# Mutating a minibinder against a DUF3617 family protein

The target is a DUF3617 family protein from Alphaproteobacteria.

Target sequence: MLSFRVVMFTAVVAAAAWTPVRAHAESRAQASAALLPLSDQDEWSTQETGCTSTFAVGGHDYLQLVGTELLLRDQQGLHSCRLTTVATEDLEIGRGTVSCSGYRLRIRSSGKATSNPASDSSSRRAVLTIDRAGVATSMRGIWGVAC

Starting binder: MLSKEETYKEFQKLADFDFSDELVEFLLFLAEKILERLEQMDPDDPREREEVKYYIDIFEAFIEFLKHYRRLKRLKRQRQ

Backbone model:
């Protein structure tokens, strides 16, 4: 009987060997000094399932929401926050303010959503307002949802 | 024997690779077919039942990892 462990690892390794590694550095990050971009490893750290939402500026993700888990990074590192279902919904539609690791966050849409039904995704222009310790900044970016 | 959480951490090591869309869909197809076959197994031996459950957990975690990866790629593409 062929071991499932051998079969599983073989498929993953073979797939990785076929993918050419392209290092494309986005030449410019227009991030707020308060938050740092999420790395790919940060985004893959979620154990939640379901639709994925992100806020991005200049091709860099600054927030990730999967289920009720919100991820963000600053100079202290990666922060994971559990939101209520209501807070999650409010963040996605630009109502109210959510809190994560001392940051108060609000996303406000600034345009119509562009939908792609074939990939079950949509995106829209948005402004993220970040408030910490009485200092507020804003970032213009893209709020996207894929399911 | 790895927990589901530990299994996810092992999959996170794949974050350094840039998988093509075709490869992701192929891996999802294979993993889902393997999971389907695992779910059809019903061994009488409790030890074998535990082993089958372990592999089911692994393949479920891998499938969810690939789906999340695919969602992130879709989002990055839609922004451009």
């Amino acid at each position: 009987m062929l071991s499932f462990r051998v079969v599983m690892f073989t498929a993953v390794v073979a797939a990785a060997a076929w993918t050419p590694v392209r290092a494309h550095a986005e030449s410019r990050a227009q991030a707020s000094a308060a938050l740092l971009p999420l790395s790919d490893q940060d985004e893959w750290s979620t154990q939640e399932t379901g639709c994925t939402s992100t806020f991005a500026v200049g091709g860099h993700d600054y927030l990730q929401l999967v289920g009720t888990e919100l991820l963000l990074r600053d100079q202290q590192g990666l922060h994971s926050c559990r939101l209520t279902t209501v807070a999650t919904e409010d963040l996605e539609i630009g109502r109210g303010t959510v809190s994560c690791s001392g940051y108060r966050l609000r996303i406000r849409s600034s345009g119509k959503a562009t939908s792609n039904p074939a990939s079950d995704s949509s995106s829209r222009r948005a402004v993220l307002t970040i408030d910490r310790a009485g200092v507020a900044t804003s970032m213009r970016g893209i709020w996207g949802v894929a399911c | 024997m790895l927990s589901k959480e530990e299994t996810y951490k092992e999959f996170q090591k794949l974050a350094d690779f840039d998988f093509s869309d075709e490869l992701v869909e192929f891996l999802l197809f294979l993993a889902e077919k393997i999971l389907e076959r695992l779910e059809q197994m019903d061994p009488d031996d409790p030890r074998e039942r535990e082993e089958v459950k372990y592999y089911i957990d692994i393949f479920e975690a891998f499938i969810e990892f690939l789906k999340h990866y695919r969602r992130l790629k879709r989002l990055k593409r839609q922004r451009q």

Every structure and outcome here is a computed view of the interface, not an experimental measurement.

## Step 1: Leu72Arg

Leu72Arg is predicted to strengthen binding. The leucine, on binder helix 3, lies against target Glu43 and Trp44. Arginine keeps those contacts and adds salt bridges to target Asp40 and Glu43, so charge complementarity probably contributes. The pose also shifts, with binder Tyr8 moving from target Gln47 to Trp44. This variant becomes the template, the best design so far, on which further mutations are made.

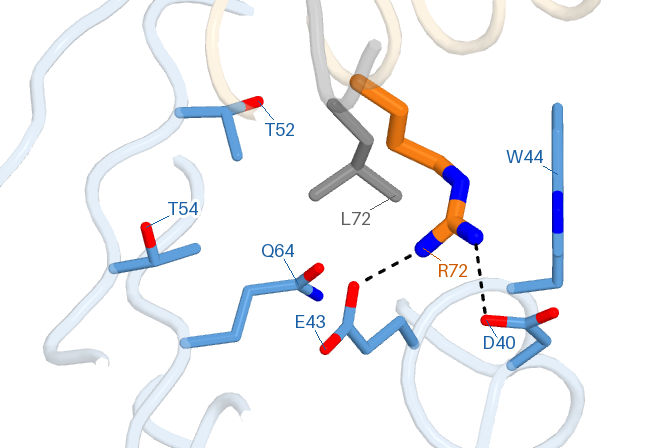
Leu72Arg near target Asp40, Glu43 and Trp44, with the old side chain gray, the new one orange and target residues blue. The close-ups each come from a single predicted structure, whose polar contacts are dashed; the text goes by what most predictions agree on, which may be fewer bonds.

## Step 2: Gln12Ser/His68Phe/Arg74Phe

The calculation favors Gln12Ser/His68Phe/Arg74Phe, and all three enter the template. On helix 3, His68 touches only target Trp44, whereas phenylalanine also reaches Glu43, Thr46 and Thr52. Binder Ser12, on helix 1, and Phe74 stay against target Trp44 and Ser119 respectively, but lose their predecessors' hydrogen bonds to the target backbone. Broader packing at 68 may outweigh those losses, though its contribution is not isolated.

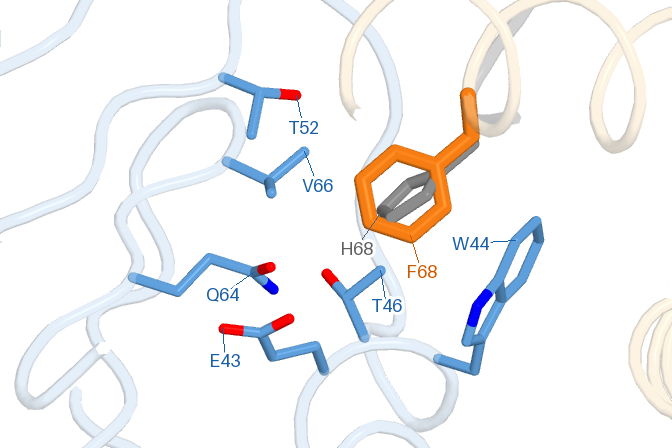
His68Phe among target Glu43, Trp44, Thr46 and Thr52.

## Step 3: Arg71Phe/Phe74Gln/Gln78Asn

Arg71Phe/Phe74Gln/Gln78Asn, all on helix 3, is predicted to be tolerated without gain, so the template stands. Phe71 gives up the arginine's hydrogen bonds to target Gly50 and Thr52 but covers much the same surface. Binder Gln74 still meets target Ser119, and Asn78 keeps the hydrogen bond to target Ser121 while its backbone bonds to Ser123. The gains and losses may cancel.

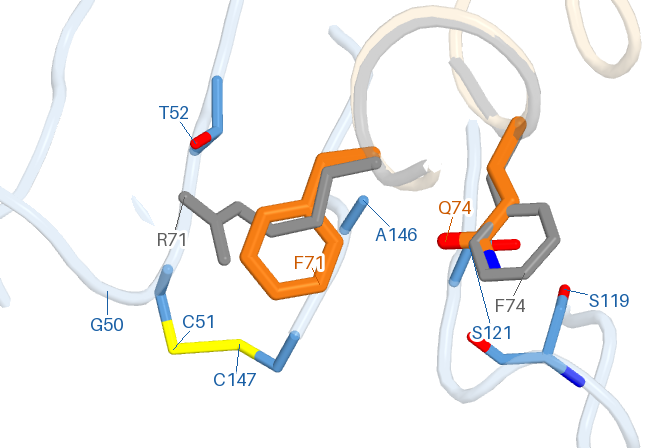
Arg71Phe and Phe74Gln with target Gly50, Thr52, Ser119 and Cys147.

## Step 4: Phe68Val

Phe68Val is predicted to weaken binding greatly and is dropped. Valine retains target Trp44 and picks up Thr49, but loses Glu43, Thr46 and Thr52. Binder Arg71 and Arg79 also lose their hydrogen bonds to target Thr52 and Thr54. A short, branched side chain apparently cannot fill the space that the ring occupies.

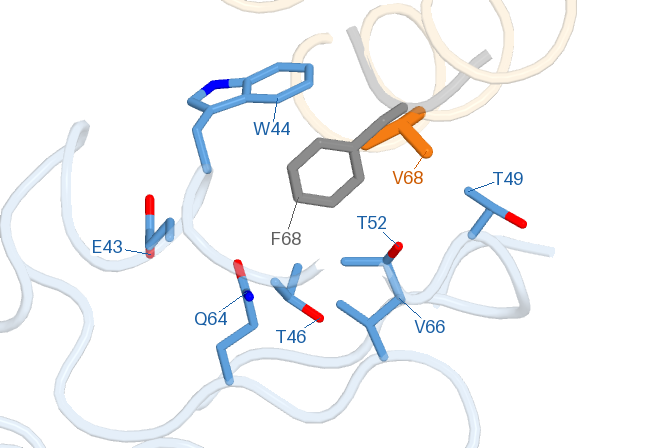
Phe68Val with target Glu43, Trp44, Thr46, Thr49 and Thr52.

## Step 5: Thr7Ile/Ala15Ser/Ile34Glu

Thr7Ile/Ala15Ser/Ile34Glu is expected to help and is carried forward. Binder positions 7 (helix 1) and 34 (helix 2) make no consistent target contact before or after, and Ser15 rests against target Trp44 just as alanine does. Elsewhere, binder Arg71 gains packing with target Thr52 while Arg72 loses packing with target Glu43. These contacts do not explain the improvement.

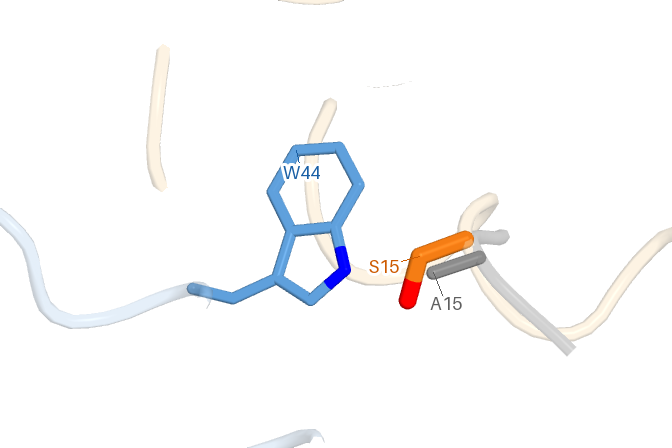
Ala15Ser beside target Trp44.

## Step 6: Ser12Arg

Ser12Arg comes out neutral in the calculation, and the template keeps serine. Arginine adds a hydrogen bond to the backbone of target Trp44, but binder Tyr8 leaves that residue, and packing against target Thr52 and Ser121 is also lost. The new bond may simply be offset by these losses.

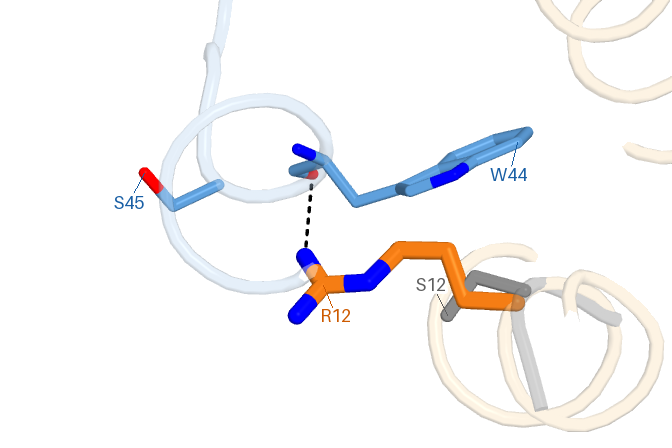
Ser12Arg near target Trp44 and Ser45, with the old binder superposed on the new pose.

## Step 7: Arg71Tyr/Arg72Pro/Gln78Lys

Arg71Tyr/Arg72Pro/Gln78Lys is predicted to be severely damaging and is discarded. The binder can no longer be placed reliably, so its new contacts are unknown. In the template, these residues hydrogen-bond to target Gly50, Thr52 and Ser121 and pair with Asp40 and Glu43. Proline removes the charge at 72 and probably distorts helix 3, although the other mutations may share the blame.

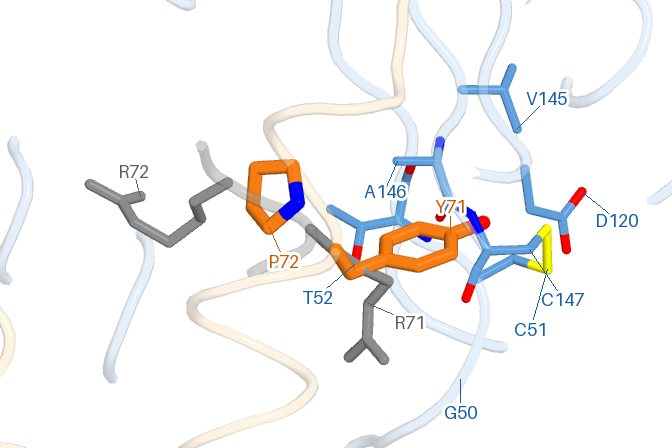
Arg71Tyr and Arg72Pro superposed on the template's pose, with target Gly50, Thr52 and Cys147.

## Step 8: Arg71Leu/Arg72Asn/Leu75Gln

The calculation strongly disfavors Arg71Leu/Arg72Asn/Leu75Gln, leaving the template unchanged. No dependable binding mode emerges. Leucine cannot reproduce the side-chain hydrogen bonds of Arg71, nor asparagine the salt bridges of Arg72. Binder Leu75 normally lies over target Thr52, Gly144, Val145 and Ala146, a strand surface where a polar amide could be costly to bury.

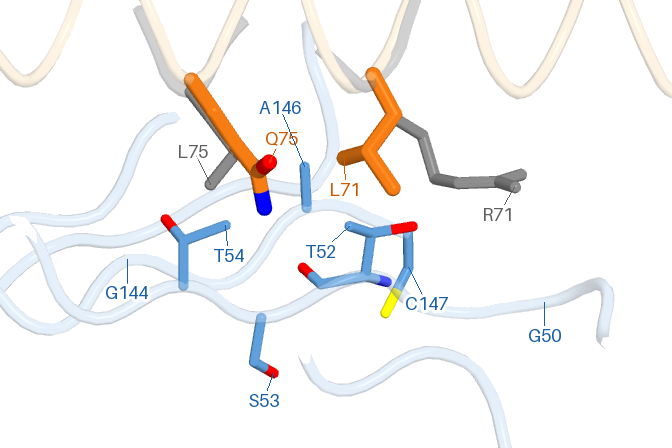
Arg71Leu and Leu75Gln placed on the template's pose, with target Thr52, Gly144 and Ala146.

## Step 9: Ser12Gln/Glu64Pro/Arg72His

Ser12Gln/Glu64Pro/Arg72His is expected to hurt badly and is not kept. The model finds no convincing arrangement of the complex. Glutamine at 12 is compatible with the starting interface, so suspicion falls on the other two. Proline replaces a helix 3 residue that touches target Thr49, and histidine, shorter than arginine and mostly neutral, is a poorer partner for target Asp40 and Glu43.

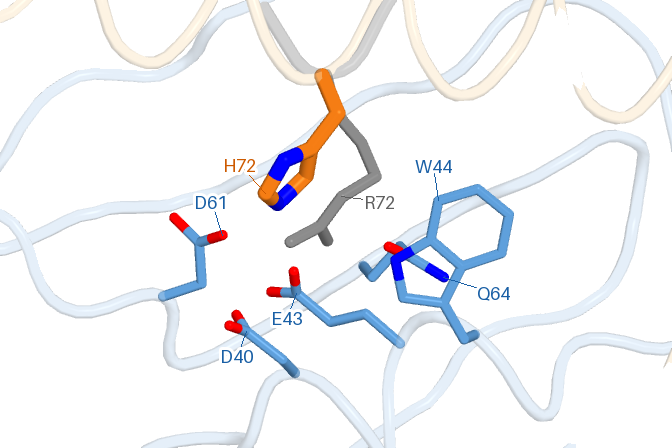
Arg72His overlaid on the template's pose, near target Asp40, Glu43 and Trp44.

## Step 10: Arg72Val

On its own, Arg72Val is predicted to weaken binding sharply, so arginine stays. Valine makes no lasting contact with the target, forfeiting the salt bridges to Asp40 and Glu43 and the packing against Trp44. Binder Lys76 pairs with target Asp40, evidently without compensating. This single mutation suggests that position 72 needs reach, and preferably positive charge.

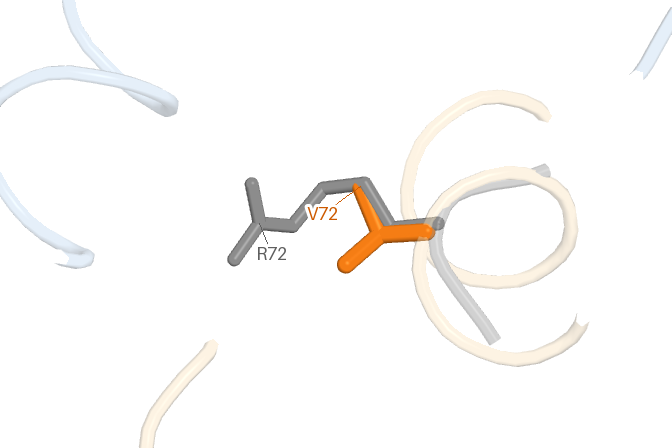
Arg72Val with the old binder superposed on the new pose and no target residue near enough to draw.

## Step 11: Arg71Leu/Arg72Asn/Gln78Met

Arg71Leu/Arg72Asn/Gln78Met is heavily disfavored by the calculation and set aside. As in step 8, the binder's placement is uncertain, but here Leu75 is intact, so keeping it is not sufficient. Losing both arginines is the likely common cause, while methionine also lacks the amide that hydrogen-bonds to target Ser121.

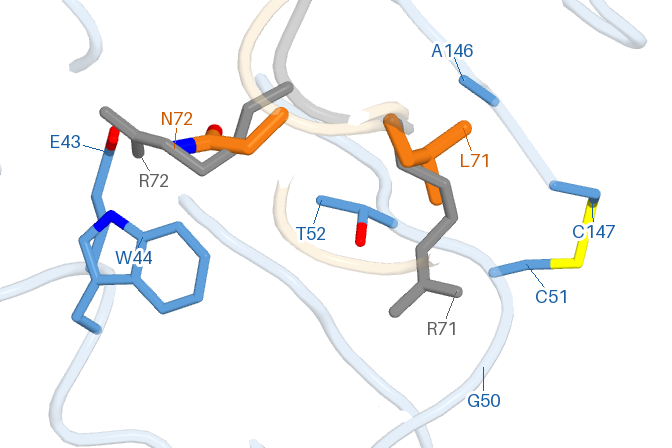
Arg71Leu and Arg72Asn with target Glu43, Trp44, Thr52 and Cys147.

## Step 12: Glu39Arg

Glu39Arg is predicted to make no real difference and is not adopted. Neither side chain at this helix 2 position engages the target consistently, which probably explains why a charge reversal is tolerated. Binder Arg72 regains packing with target Glu43, to no evident benefit.

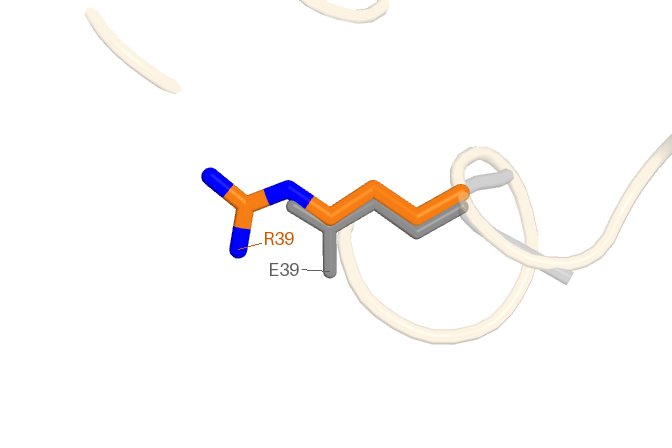
Glu39Arg, with no target residue close enough to show.

## Step 13: Glu64Asn/Arg71His/Phe74Leu

Glu64Asn/Arg71His/Phe74Leu is predicted to be advantageous and becomes the template. His71 keeps the hydrogen bond to target Thr52, trades the backbone bond with Gly50 for one with Cys147, and lies against Cys51 and Ala146. Binder Asn64 and Leu74 preserve the contacts with target Thr49 and Ser119.

Binder Phe68 now also reaches target Gln64 and Val66, although Gln78 loses some packing and Arg79 its bond to target Thr54. Histidine may suit this site by combining a compact ring with hydrogen bonding, but the three mutations cannot be separated.

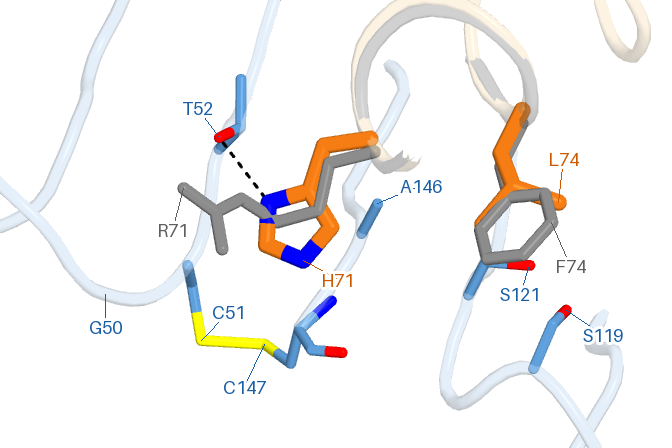
Arg71His and Phe74Leu with target Cys51, Thr52, Ser119 and Cys147.

## Step 14: Glu5Asn/Tyr8Val/Phe68Trp

Glu5Asn/Tyr8Val/Phe68Trp is expected to hurt greatly, and the template is retained. The pose shifts, with Trp68 touching target Asp40, Glu43 and Trp44 but leaving Thr46, Thr52, Gln64 and Val66. Binder Asn5 loses target Gln47, and although Val8 still engages target Trp44, binder Ser15 and Tyr69 no longer do. The indole may be too large for this site, though the helix 1 mutations could also drive the movement.

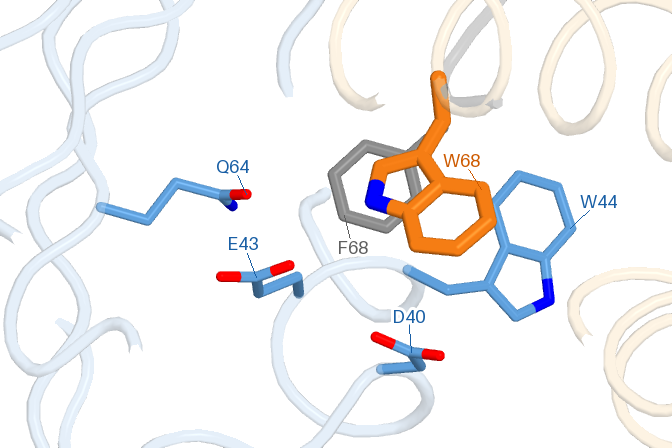
Phe68Trp near target Asp40, Glu43 and Trp44, with the old binder overlaid on the new pose.

## Step 15: Phe65Asp/Leu75Trp/Gln78Asn

The calculation finds Phe65Asp/Leu75Trp/Gln78Asn highly damaging, so it is dropped. There is no trustworthy pose to inspect. Asn78 appears in the tolerated variant of step 3, making the others likelier causes. Aspartate puts a charge where binder Phe65 meets target Trp44, and tryptophan may be too bulky where Leu75 fits against target Gly144 and its neighbors.

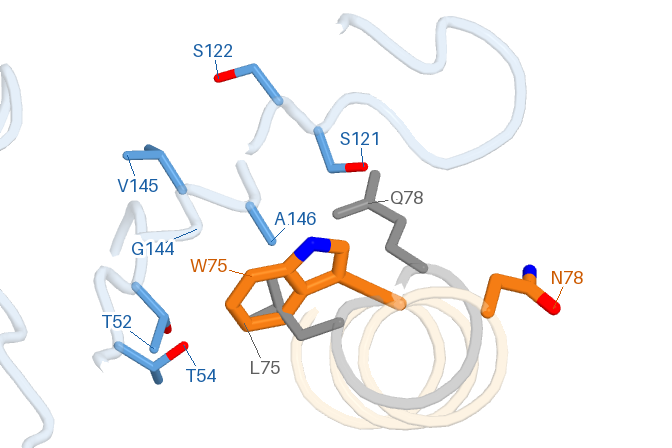
Leu75Trp and Gln78Asn with target Thr52, Ser121, Gly144 and Ala146.

## Step 16: Asn64Gln/Tyr69Phe/Arg72Lys

Asn64Gln/Tyr69Phe/Arg72Lys is predicted to be tolerated but no better, so the template holds. Lys72 keeps a salt bridge to target Glu43, leaves Asp40 and Trp44, and instead pairs with Asp61 and hydrogen-bonds to target Gln64. The binder's own Gln64 adds a bond to the backbone of target Gln47, and Phe69 still contacts target Trp44. In this company, another long cation seems able to serve at 72.

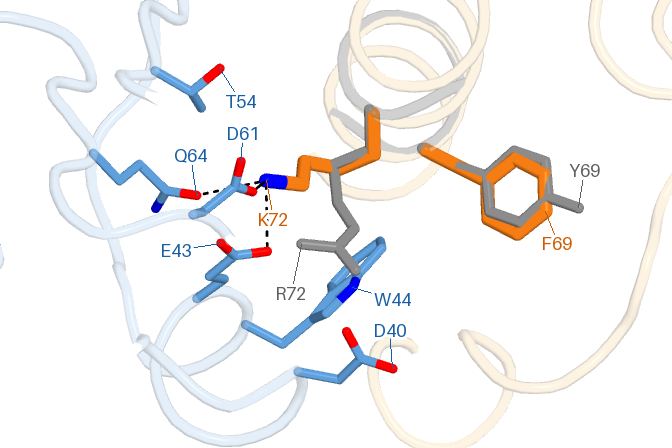
Arg72Lys and Tyr69Phe with target Glu43, Trp44, Asp61 and Gln64.

## Step 17: Ser15Asp/Phe65Met/Leu74Tyr

Ser15Asp/Phe65Met/Leu74Tyr is predicted to weaken binding and is not kept. Asp15 hydrogen-bonds to target Trp44 but brings its negative charge close to target Asp40. Binder Met65 and Tyr74 keep their predecessors' partners, while Glu5 and Tyr8 lose target Gln47 and Trp44. Repulsion that loosens helix 1 is a plausible explanation, though not tested alone.

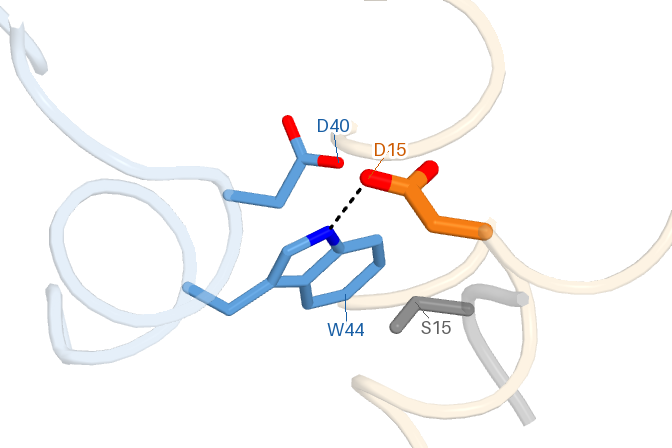
Ser15Asp beside target Asp40 and Trp44.

## The final design and what the target prefers

The best design is the template from step 13, which the calculation favors strongly over the start. It carries Thr7Ile/Gln12Ser/Ala15Ser/Ile34Glu/Glu64Asn/His68Phe/Arg71His/Leu72Arg/Arg74Leu.

Final binder: MLSKEEIYKEFSKLSDFDFSDELVEFLLFLAEKELERLEQMDPDDPREREEVKYYIDIFEAFINFLKFYRHRKLLKRQRQ

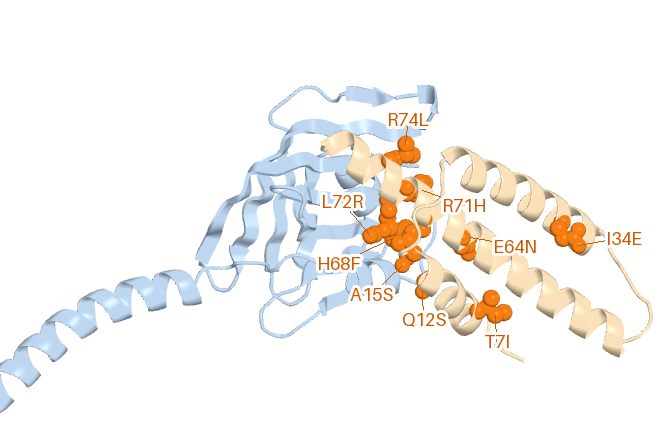
The whole final complex, with the target pale blue, the binder pale orange and side chains that differ from the start as orange spheres.

The predictions favor an interface carried by binder helix 3, with target Trp44 surrounded by Phe65, Phe68 and Tyr69 and, from helix 1, Tyr8, Ser12 and Ser15. The clearest preferences are a long cation at binder position 72, facing target Asp40 and Glu43, and phenylalanine at 68. Binder Lys76 and Arg79 extend the charge pairing to target Asp40 and Asp61.

Combined mutations suggest, less firmly, a side chain at 71 that both packs and hydrogen-bonds near target Thr52, leucine at 75, and an amide at 78 for target Ser121. Binder positions 12, 39 and 74 appear more permissive. The predictions argue against valine at 68 or 72 and, with less certain attribution, against proline in helix 3, tryptophan at 68 or 75, and acidic residues at 15 or 65.